Biochemist: The target is signal recognition particle 19 kDa protein from an unclassified Candidatus Bathyarchaeota: MRKRKGMCVVWPVYFDLNESRKLRRVPKELAITSPKLEEICRALDILGLRYEVVSGAAHPSRHWEKTGYLLVEKREPKEQLMRKIASLLKRIKARARRKV

The starting nanobody, numbered sequentially, is: QLQLQESGPGLVKPSETLSLTCTVSGGSIPTDDLSWGWIRQPPGKGLEWIGHINLFGSTNYNPSLENRVTISVDTSKNQFSLKLSSVTAADTAVYYCARDLYWDPLLGRPYIGYRGQGTLVTVSS

The predicted pose of the binder on its target:
Amino acid sequence: MRKRKGMCVVWPVYFDLNESRKLRRVPKELAITSPKLEEICRALDILGLRYEVVSGAAHPSRHWEKTGYLLVEKREPKEQLMRKIASLLKRIKARARRKV
Amino acid sequence: QLQLQESGPGLVKPSETLSLTCTVSGGSIPTDDLSWGWIRQPPGKGLEWIGHINLFGSTNYNPSLENRVTISVDTSKNQFSLKLSSVTAADTAVYYCARDLYWDPLLGRPYIGYRGQGTLVTVSS
């Protein structure tokens, strides 16, 4: 995987409540269950960041799960970006569950 | 029940600033919402995303308008606003405020959770 200047890699496992801190990049209070790539794209759309979807890829530590990942424009430190994405994911998930 | 009401002058002179306010009732800005923003529909044309402000207070604008547009929030009045500077006749449109508004780059269109009734703004001398 070739490094893209000004971009950072974002995996769904970064936000997964059921993953250890080894893979989760946000505290449990900011994590969600079963984060989906599409939901992360929605969060990035709200943040107004450019991104590229890399389909069919698996995180090395989860080689059996081909979730894909995102290459995301980095306008702020990666840690701050992860926390903003996580906060939005919680709201996106909550809205989906309110639908009847 | 959530309601969004646009207000502002219906007629704006060329080169002046178009200024609109959205008053929100039945909800609070910026609570559990994802974003708030503005879209417009010129006569006989499709919807055009103007921009939004997200829950972190950051704004994202349509690149074709970004030099002329400002979106802001007044949480004490539960309102958000649009200012579009240096208007021309091309800016004549029905303007809608919206909740959970953002641009979907993959589909090339805005996502709109809720929108107001709209208000016609005519740019004419």

Structural biologist: All structures and binding effects here are computed and would take experiments to confirm.

Biochemist: Binder Leu34 in CDR1 rests against target Ile46, Arg91, Ile92 and Arg95. Does binding get better or worse with Leu34Ile?

Structural biologist: Far worse, by prediction, with no reliable pose. Isoleucine branches closer to the backbone, which may distort the loop.

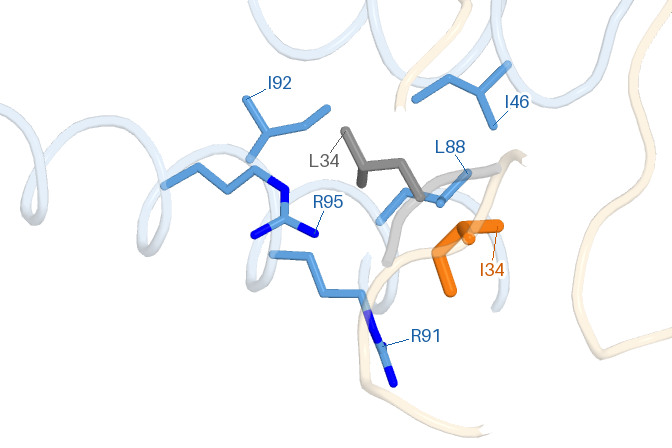
Leu34Ile overlaid on the reference pose, with the old side chain gray, the new orange, and target Ile46, Leu88, Arg91, Ile92 and Arg95 blue. Throughout, dashed lines are the polar contacts of just the one model drawn; the discussion ignores those that don't recur across predictions.

Biochemist: Ser35 grazes target Ile46, and His52 hydrogen-bonds to that residue's backbone. Would Ser35Tyr/His52Trp make the complex more or less stable?

Structural biologist: Much less stable in the model, which cannot place the binder confidently. Either larger ring could crowd the site.

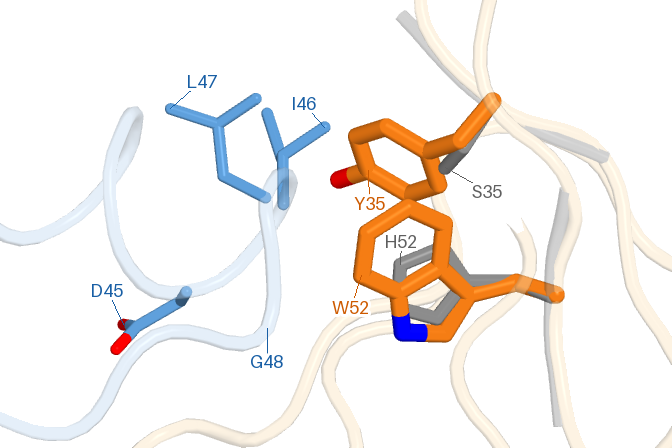
Ser35Tyr/His52Trp overlaid on the reference pose near target Asp45 through Gly48.

Biochemist: Asp33 only brushes target Arg91 and Arg95. Would Asp33Gly bind any differently?

Structural biologist: Yes, it is predicted to bind more strongly and becomes the reference. Glycine also makes little contact, but binder Tyr102 gains a hydrogen bond to target Arg42. A more flexible backbone may help CDR1 settle.

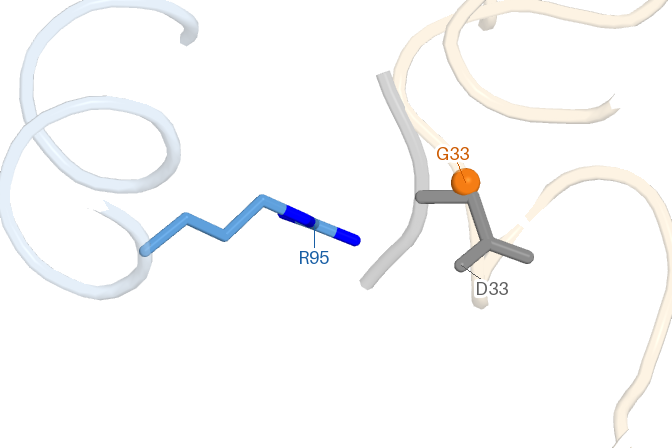
Asp33Gly beside target Arg95.

Biochemist: In CDR3, Arg99 sits near the like-charged target Arg95, while Tyr102 lies against target Arg42, Asp45 and Ile46. Is Arg99Tyr/Tyr102Phe a worse binder?

Structural biologist: No, predicted binding is about the same, so the reference stays. Tyr99 finds no steady partner, and Phe102 keeps the packing without the hydrogen bond. Perhaps the ring is what matters, or reduced repulsion offsets the lost bond.

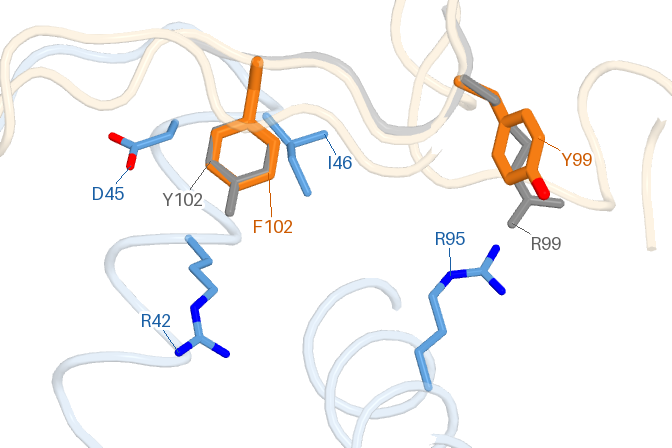
Arg99Tyr/Tyr102Phe with target Arg42, Asp45, Ile46 and Arg95.

Biochemist: Leu34 contacts target Ile46, Arg91 and Arg95, and Pro105 meets target Asp45 and Tyr51. Would you keep Leu34Pro/Pro105Gln or drop it?

Structural biologist: Keep it as the reference; computed binding improves. Pro34 retains only Ile46, but Gln105 preserves the old packing and hydrogen-bonds to target Asp45 and the Leu49 backbone. Binder Leu106 now reaches target Cys41 and Tyr51, and Arg99 leans on target Arg95, although Tyr102 loses its hydrogen bond. The polar network may outweigh the lost packing, but neither edit is isolated.

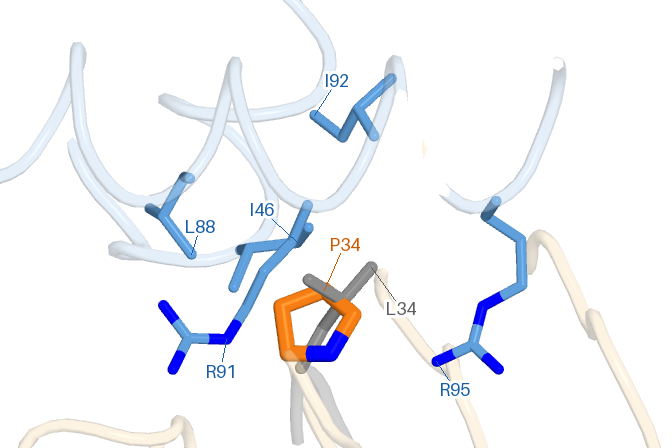
Leu34Pro with target Ile46, Arg91, Ile92 and Arg95.

Biochemist: Asn54 in CDR2 touches target Ile46 and hydrogen-bonds to its backbone; Leu106 covers target Cys41, Tyr51 and Val53. Is binding better or worse with Asn54Tyr/Leu106Tyr?

Structural biologist: Far worse, as modelled. Tyr54 contacts target Ile46, Leu47 and Leu88 without that bond, and Tyr106 keeps only Val53. Binder Phe56 loses Leu47 and Leu88, suggesting that Tyr54 displaces it.

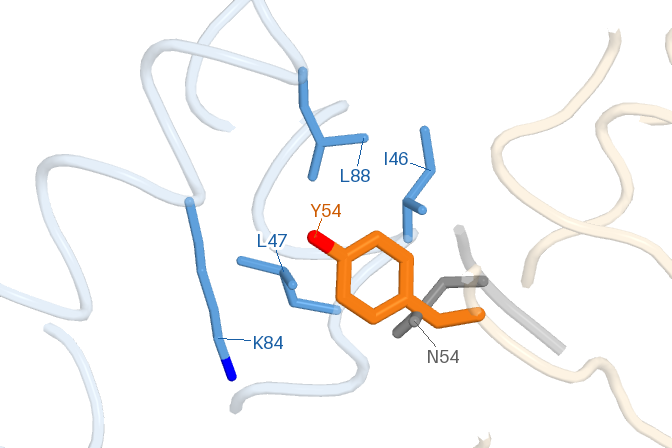
Asn54Tyr among target Ile46, Leu47, Lys84 and Leu88.

Biochemist: Tyr102 lies along the target helix at Arg42, Asp45 and Ile46, and Gln105 bonds to target Asp45 and Leu49. How stable is the complex with Tyr102Lys/Gln105Leu?

Structural biologist: Much less stable by prediction, with no dependable pose. Lysine may repel Arg42, and leucine's side chain cannot form hydrogen bonds.

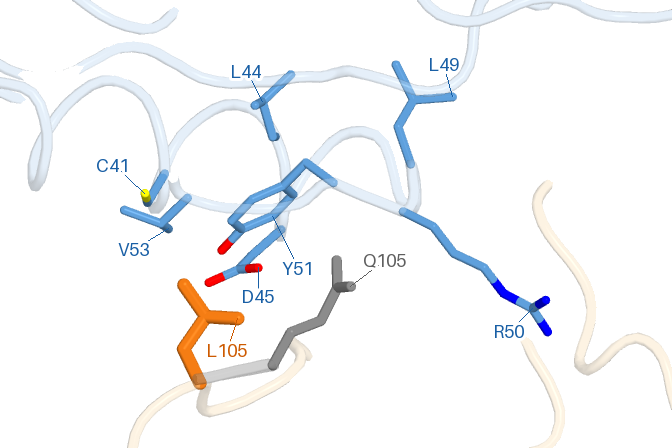
Gln105Leu with target Asp45, Leu49 and Tyr51.

Biochemist: Target Arg95 hydrogen-bonds to the backbone of binder Asp32 and forms a salt bridge with Asp100. Would Asp32Leu/Asp100Ser change binding?

Structural biologist: Yes, expected binding is far weaker, and the pose is uncertain. Removing both acids probably reduces attraction to this arginine-bearing helix.

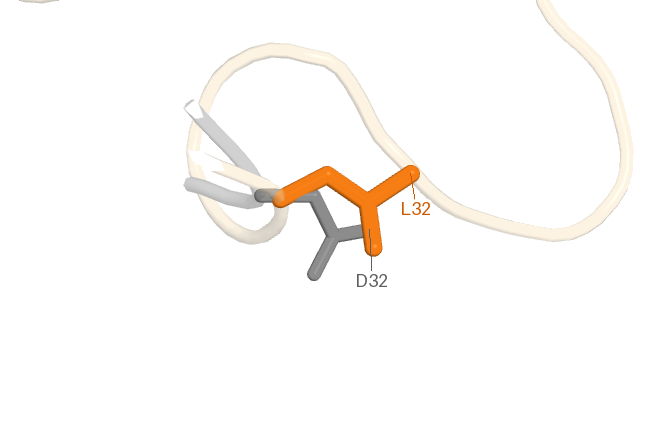
Asp32Leu overlaid on the reference pose, with no target residue close enough to draw.

Biochemist: Asp32Gln/Leu106Asp replaces that same Asp32 and the leucine on target Cys41, Tyr51 and Val53. Is this variant a worse binder?

Structural biologist: Yes, far worse in the prediction, and no convincing complex emerges. Aspartate likely suits that nonpolar patch poorly, though losing Asp32 could also be responsible.

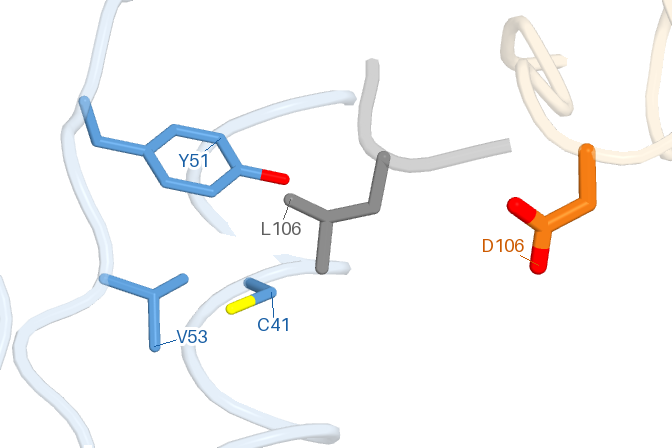
Leu106Asp overlaid on the reference pose near target Cys41, Tyr51 and Val53.

Biochemist: Leu55 rests on target Leu88 and Arg91, and Asp104 sits near another acid, target Asp45. Keep or drop Leu55Gln/Asp104Tyr?

Structural biologist: Either way; predicted binding hardly shifts, and the reference stays. Gln55 keeps the packing and hydrogen-bonds to target Ser87 and Arg91, while Tyr104 skims Asp45. The new bonds may merely repay the cost of shedding water.

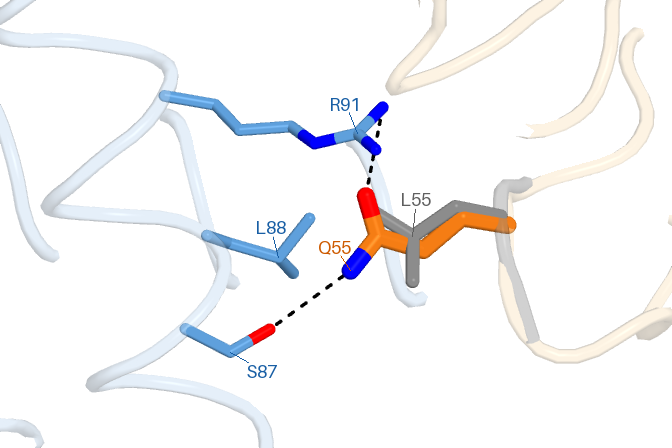
Leu55Gln with target Ser87, Leu88 and Arg91.

Biochemist: Gly33 now bonds through its backbone to target Arg95, and Asn54 bonds to the target Ile46 backbone. Does Gly33Asp/Asn54Phe help or hurt?

Structural biologist: It hurts modelled binding greatly, leaving no trustworthy pose. It undoes the favorable glycine and removes a polar side chain, and both may contribute.

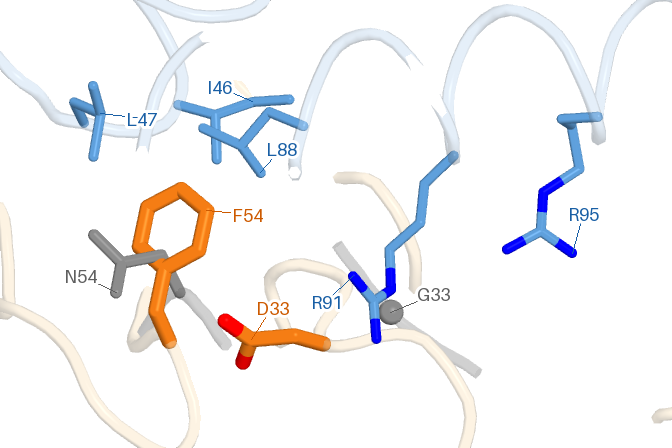
Gly33Asp/Asn54Phe overlaid on the reference pose near target Ile46, Leu88, Arg91 and Arg95.

Biochemist: Arg99 leans on target Arg95, and Leu106 on the patch around target Tyr51. Is the complex more or less stable with Arg99Tyr/Leu106Asp?

Structural biologist: Less stable, as computed. Tyr99 still meets Arg95, but Asp106 scarcely reaches Tyr51. Since Arg99Tyr also appears in a neutral pair, lost leucine packing is the likelier cause.

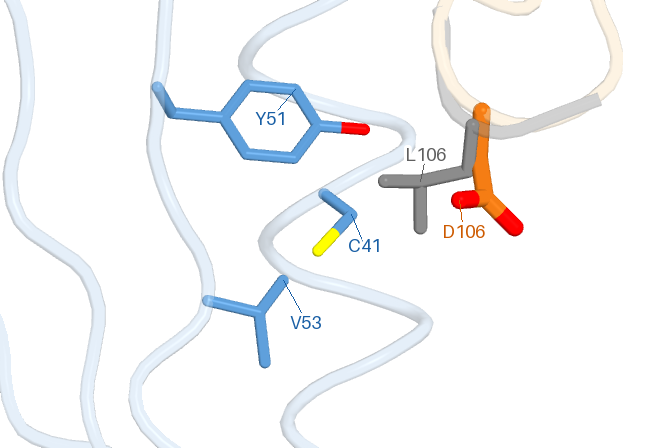
Leu106Asp with target Cys41, Tyr51 and Val53.

Biochemist: Asp32 bonds to target Arg95 through its own backbone. Would Asp32Asn alone bind any differently?

Structural biologist: Yes, far more weakly by prediction, with no settled pose. The backbone bond does not explain this. Asparagine is similar in size, so the charge may matter, either for attraction or for loop shape.

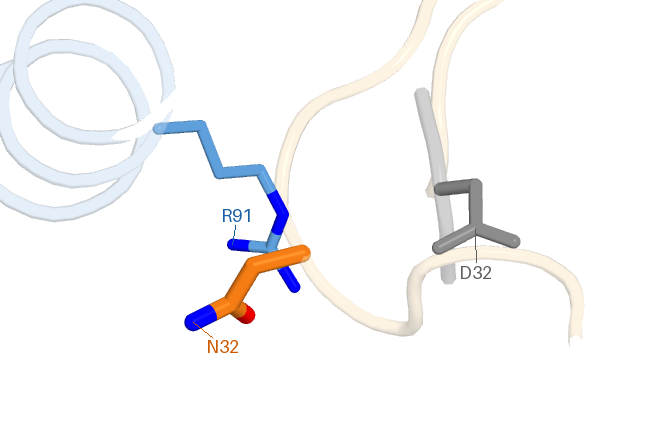
Asp32Asn overlaid on the reference pose near target Arg91.

Biochemist: Asp100 pairs with target Arg95, and Leu106 fits against target Cys41, Tyr51 and Val53. Is Asp100Tyr/Leu106Phe worse than the reference?

Structural biologist: Yes, it is expected to bind far worse, and its placement is unresolved. Tyrosine cannot supply the salt bridge, and phenylalanine may fit the patch poorly.

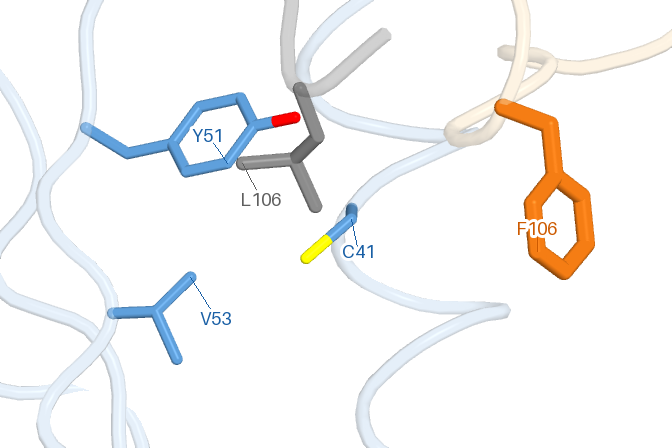
Leu106Phe overlaid on the reference pose near target Cys41, Tyr51 and Val53.

Biochemist: Asn60 lightly touches target Ile46, Leu47 and Gly48, and Leu106 occupies that same patch around Tyr51. Would you keep Asn60Gln/Leu106Tyr?

Structural biologist: Drop it; predicted binding suffers. Gln60 settles against Leu47 and Gly48 and bonds to the Leu47 backbone, but Tyr106 only grazes Tyr51. The lost packing seems to outweigh the gain.

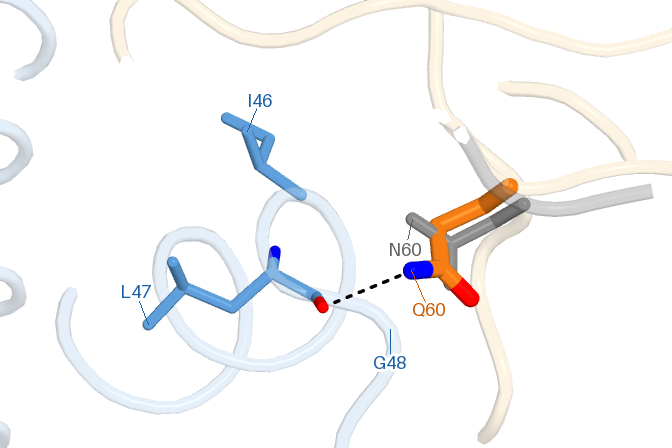
Asn60Gln beside target Ile46, Leu47 and Gly48.

Biochemist: Asp32 has its backbone bond to target Arg95, while Gln105 bonds to target Asp45 and Leu49 and touches Tyr51. Is binding better or worse with Asp32Gln/Gln105Asp?

Structural biologist: Far worse, as computed, and the binder's position is unclear. Asp105 would bring a negative charge beside target Asp45, but losing Asp32 could be enough, judging by the Asp32Asn variant.

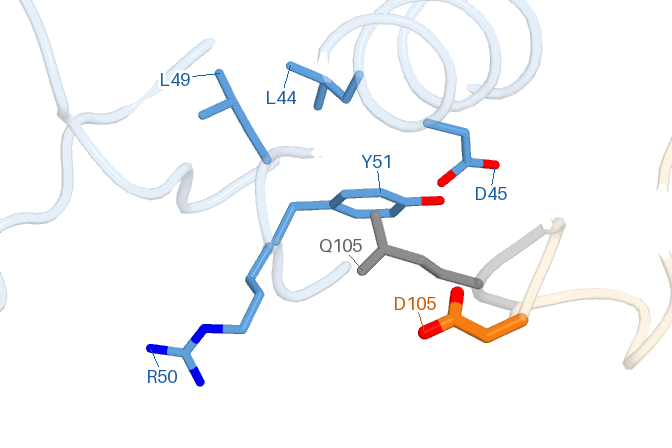
Gln105Asp overlaid on the reference pose near target Asp45, Leu49 and Tyr51.

Biochemist: Pro34 touches only target Ile46, and Leu55 sits on target Leu88 and Arg91. Would Pro34Leu/Leu55Ile make the complex more or less stable?

Structural biologist: More stable in the model, making this variant the reference. Restored Leu34 reaches target Arg91, Ile92 and Arg95 as well, while Ile55 keeps leucine's partners. The backbones of binder Pro30 and Gly33 bond to Arg91, and Phe56 adds target Ser87, though binder Asp32 loses its bond and Arg99 its packing. Fuller packing at position 34 plausibly helps, but Ile55 may contribute too.

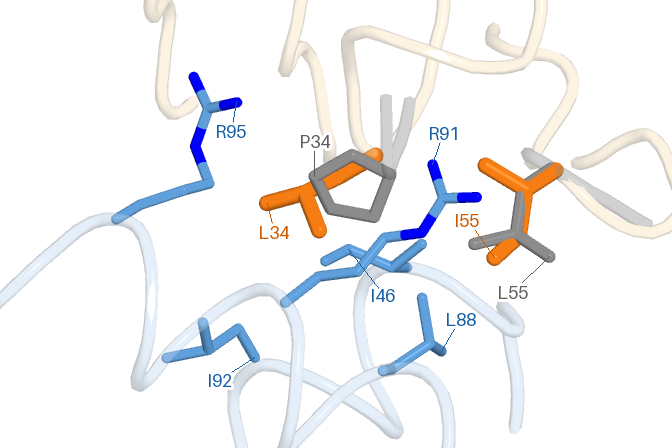
Pro34Leu/Leu55Ile with target Ile46, Leu88, Arg91, Ile92 and Arg95.

Biochemist: The Gly33 backbone bonds to target Arg91, and Leu34 nestles among target Ile46, Arg91, Ile92 and Arg95. Would Gly33Ala/Leu34Pro bind any differently?

Structural biologist: Yes, more weakly by prediction. Ala33 only brushes Arg95, and Pro34 keeps just Ile46. Binder Asp32 recovers its bond to Arg95, but Pro30 loses its bond to Arg91. A stiffer loop with less packing probably fits this helix less well.

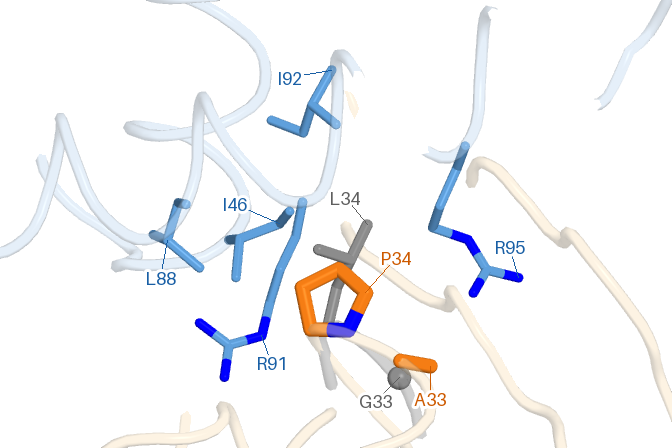
Gly33Ala/Leu34Pro with target Ile46, Arg91, Ile92 and Arg95.

Biochemist: Pro30 bonds through its backbone to target Arg91, and Ser35 skims target Ile46. Is Pro30Thr/Ser35Leu a worse binder than the reference?

Structural biologist: Yes, far worse as modelled. Leu35 rests against Ile46, but binder positions 30, 31 and 33 lose their backbone bonds to Arg91, and Leu34 loses target Ile92. Either edit could be shifting CDR1.

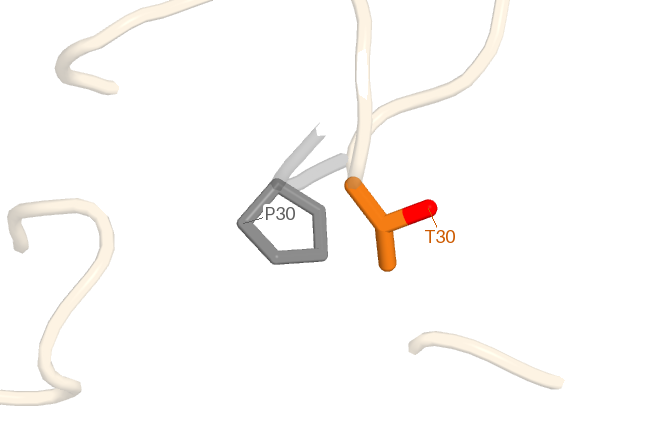
Pro30Thr, with no target residue close enough to draw.

Biochemist: Which design comes out best overall?

Structural biologist: The variant carrying Asp33Gly/Leu55Ile/Pro105Gln, which has a confidently modelled interface and is predicted to bind far better than the start: QLQLQESGPGLVKPSETLSLTCTVSGGSIPTDGLSWGWIRQPPGKGLEWIGHINIFGSTNYNPSLENRVTISVDTSKNQFSLKLSSVTAADTAVYYCARDLYWDQLLGRPYIGYRGQGTLVTVSS

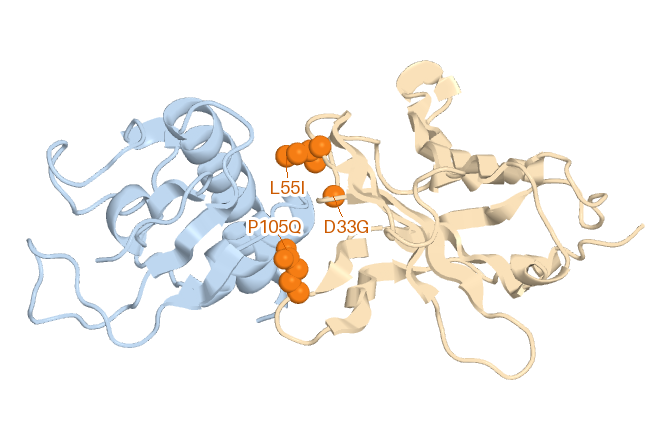
The whole final complex, with the target pale blue, the binder pale orange and the side chains that differ from the start as orange spheres.

Biochemist: What does this target want from a binder?

Structural biologist: The predictions favor nonpolar packing on its two helices, with binder Leu34 between target Ile46 and Ile92, Ile55 and Phe56 around target Leu88, and an aromatic ring at binder position 102. They favor glycine at 33, in a CDR1 whose backbone can bond to target Arg91, and aspartates at 32 and 100, the latter paired with target Arg95. Binder His52 and Asn54 supply hydrogen bonds to the target Ile46 backbone, and Gln105 to target Asp45 and Leu49, while Leu106 covers target Cys41 and Tyr51.

Binder positions 55, 99 and 104 appear more tolerant. The predictions disfavor isoleucine at 34 and removing the charge at 32. They also argue against bulky residues at 35, 52 and 54, and against an acid or an aromatic ring at 106, though that evidence comes only from paired edits.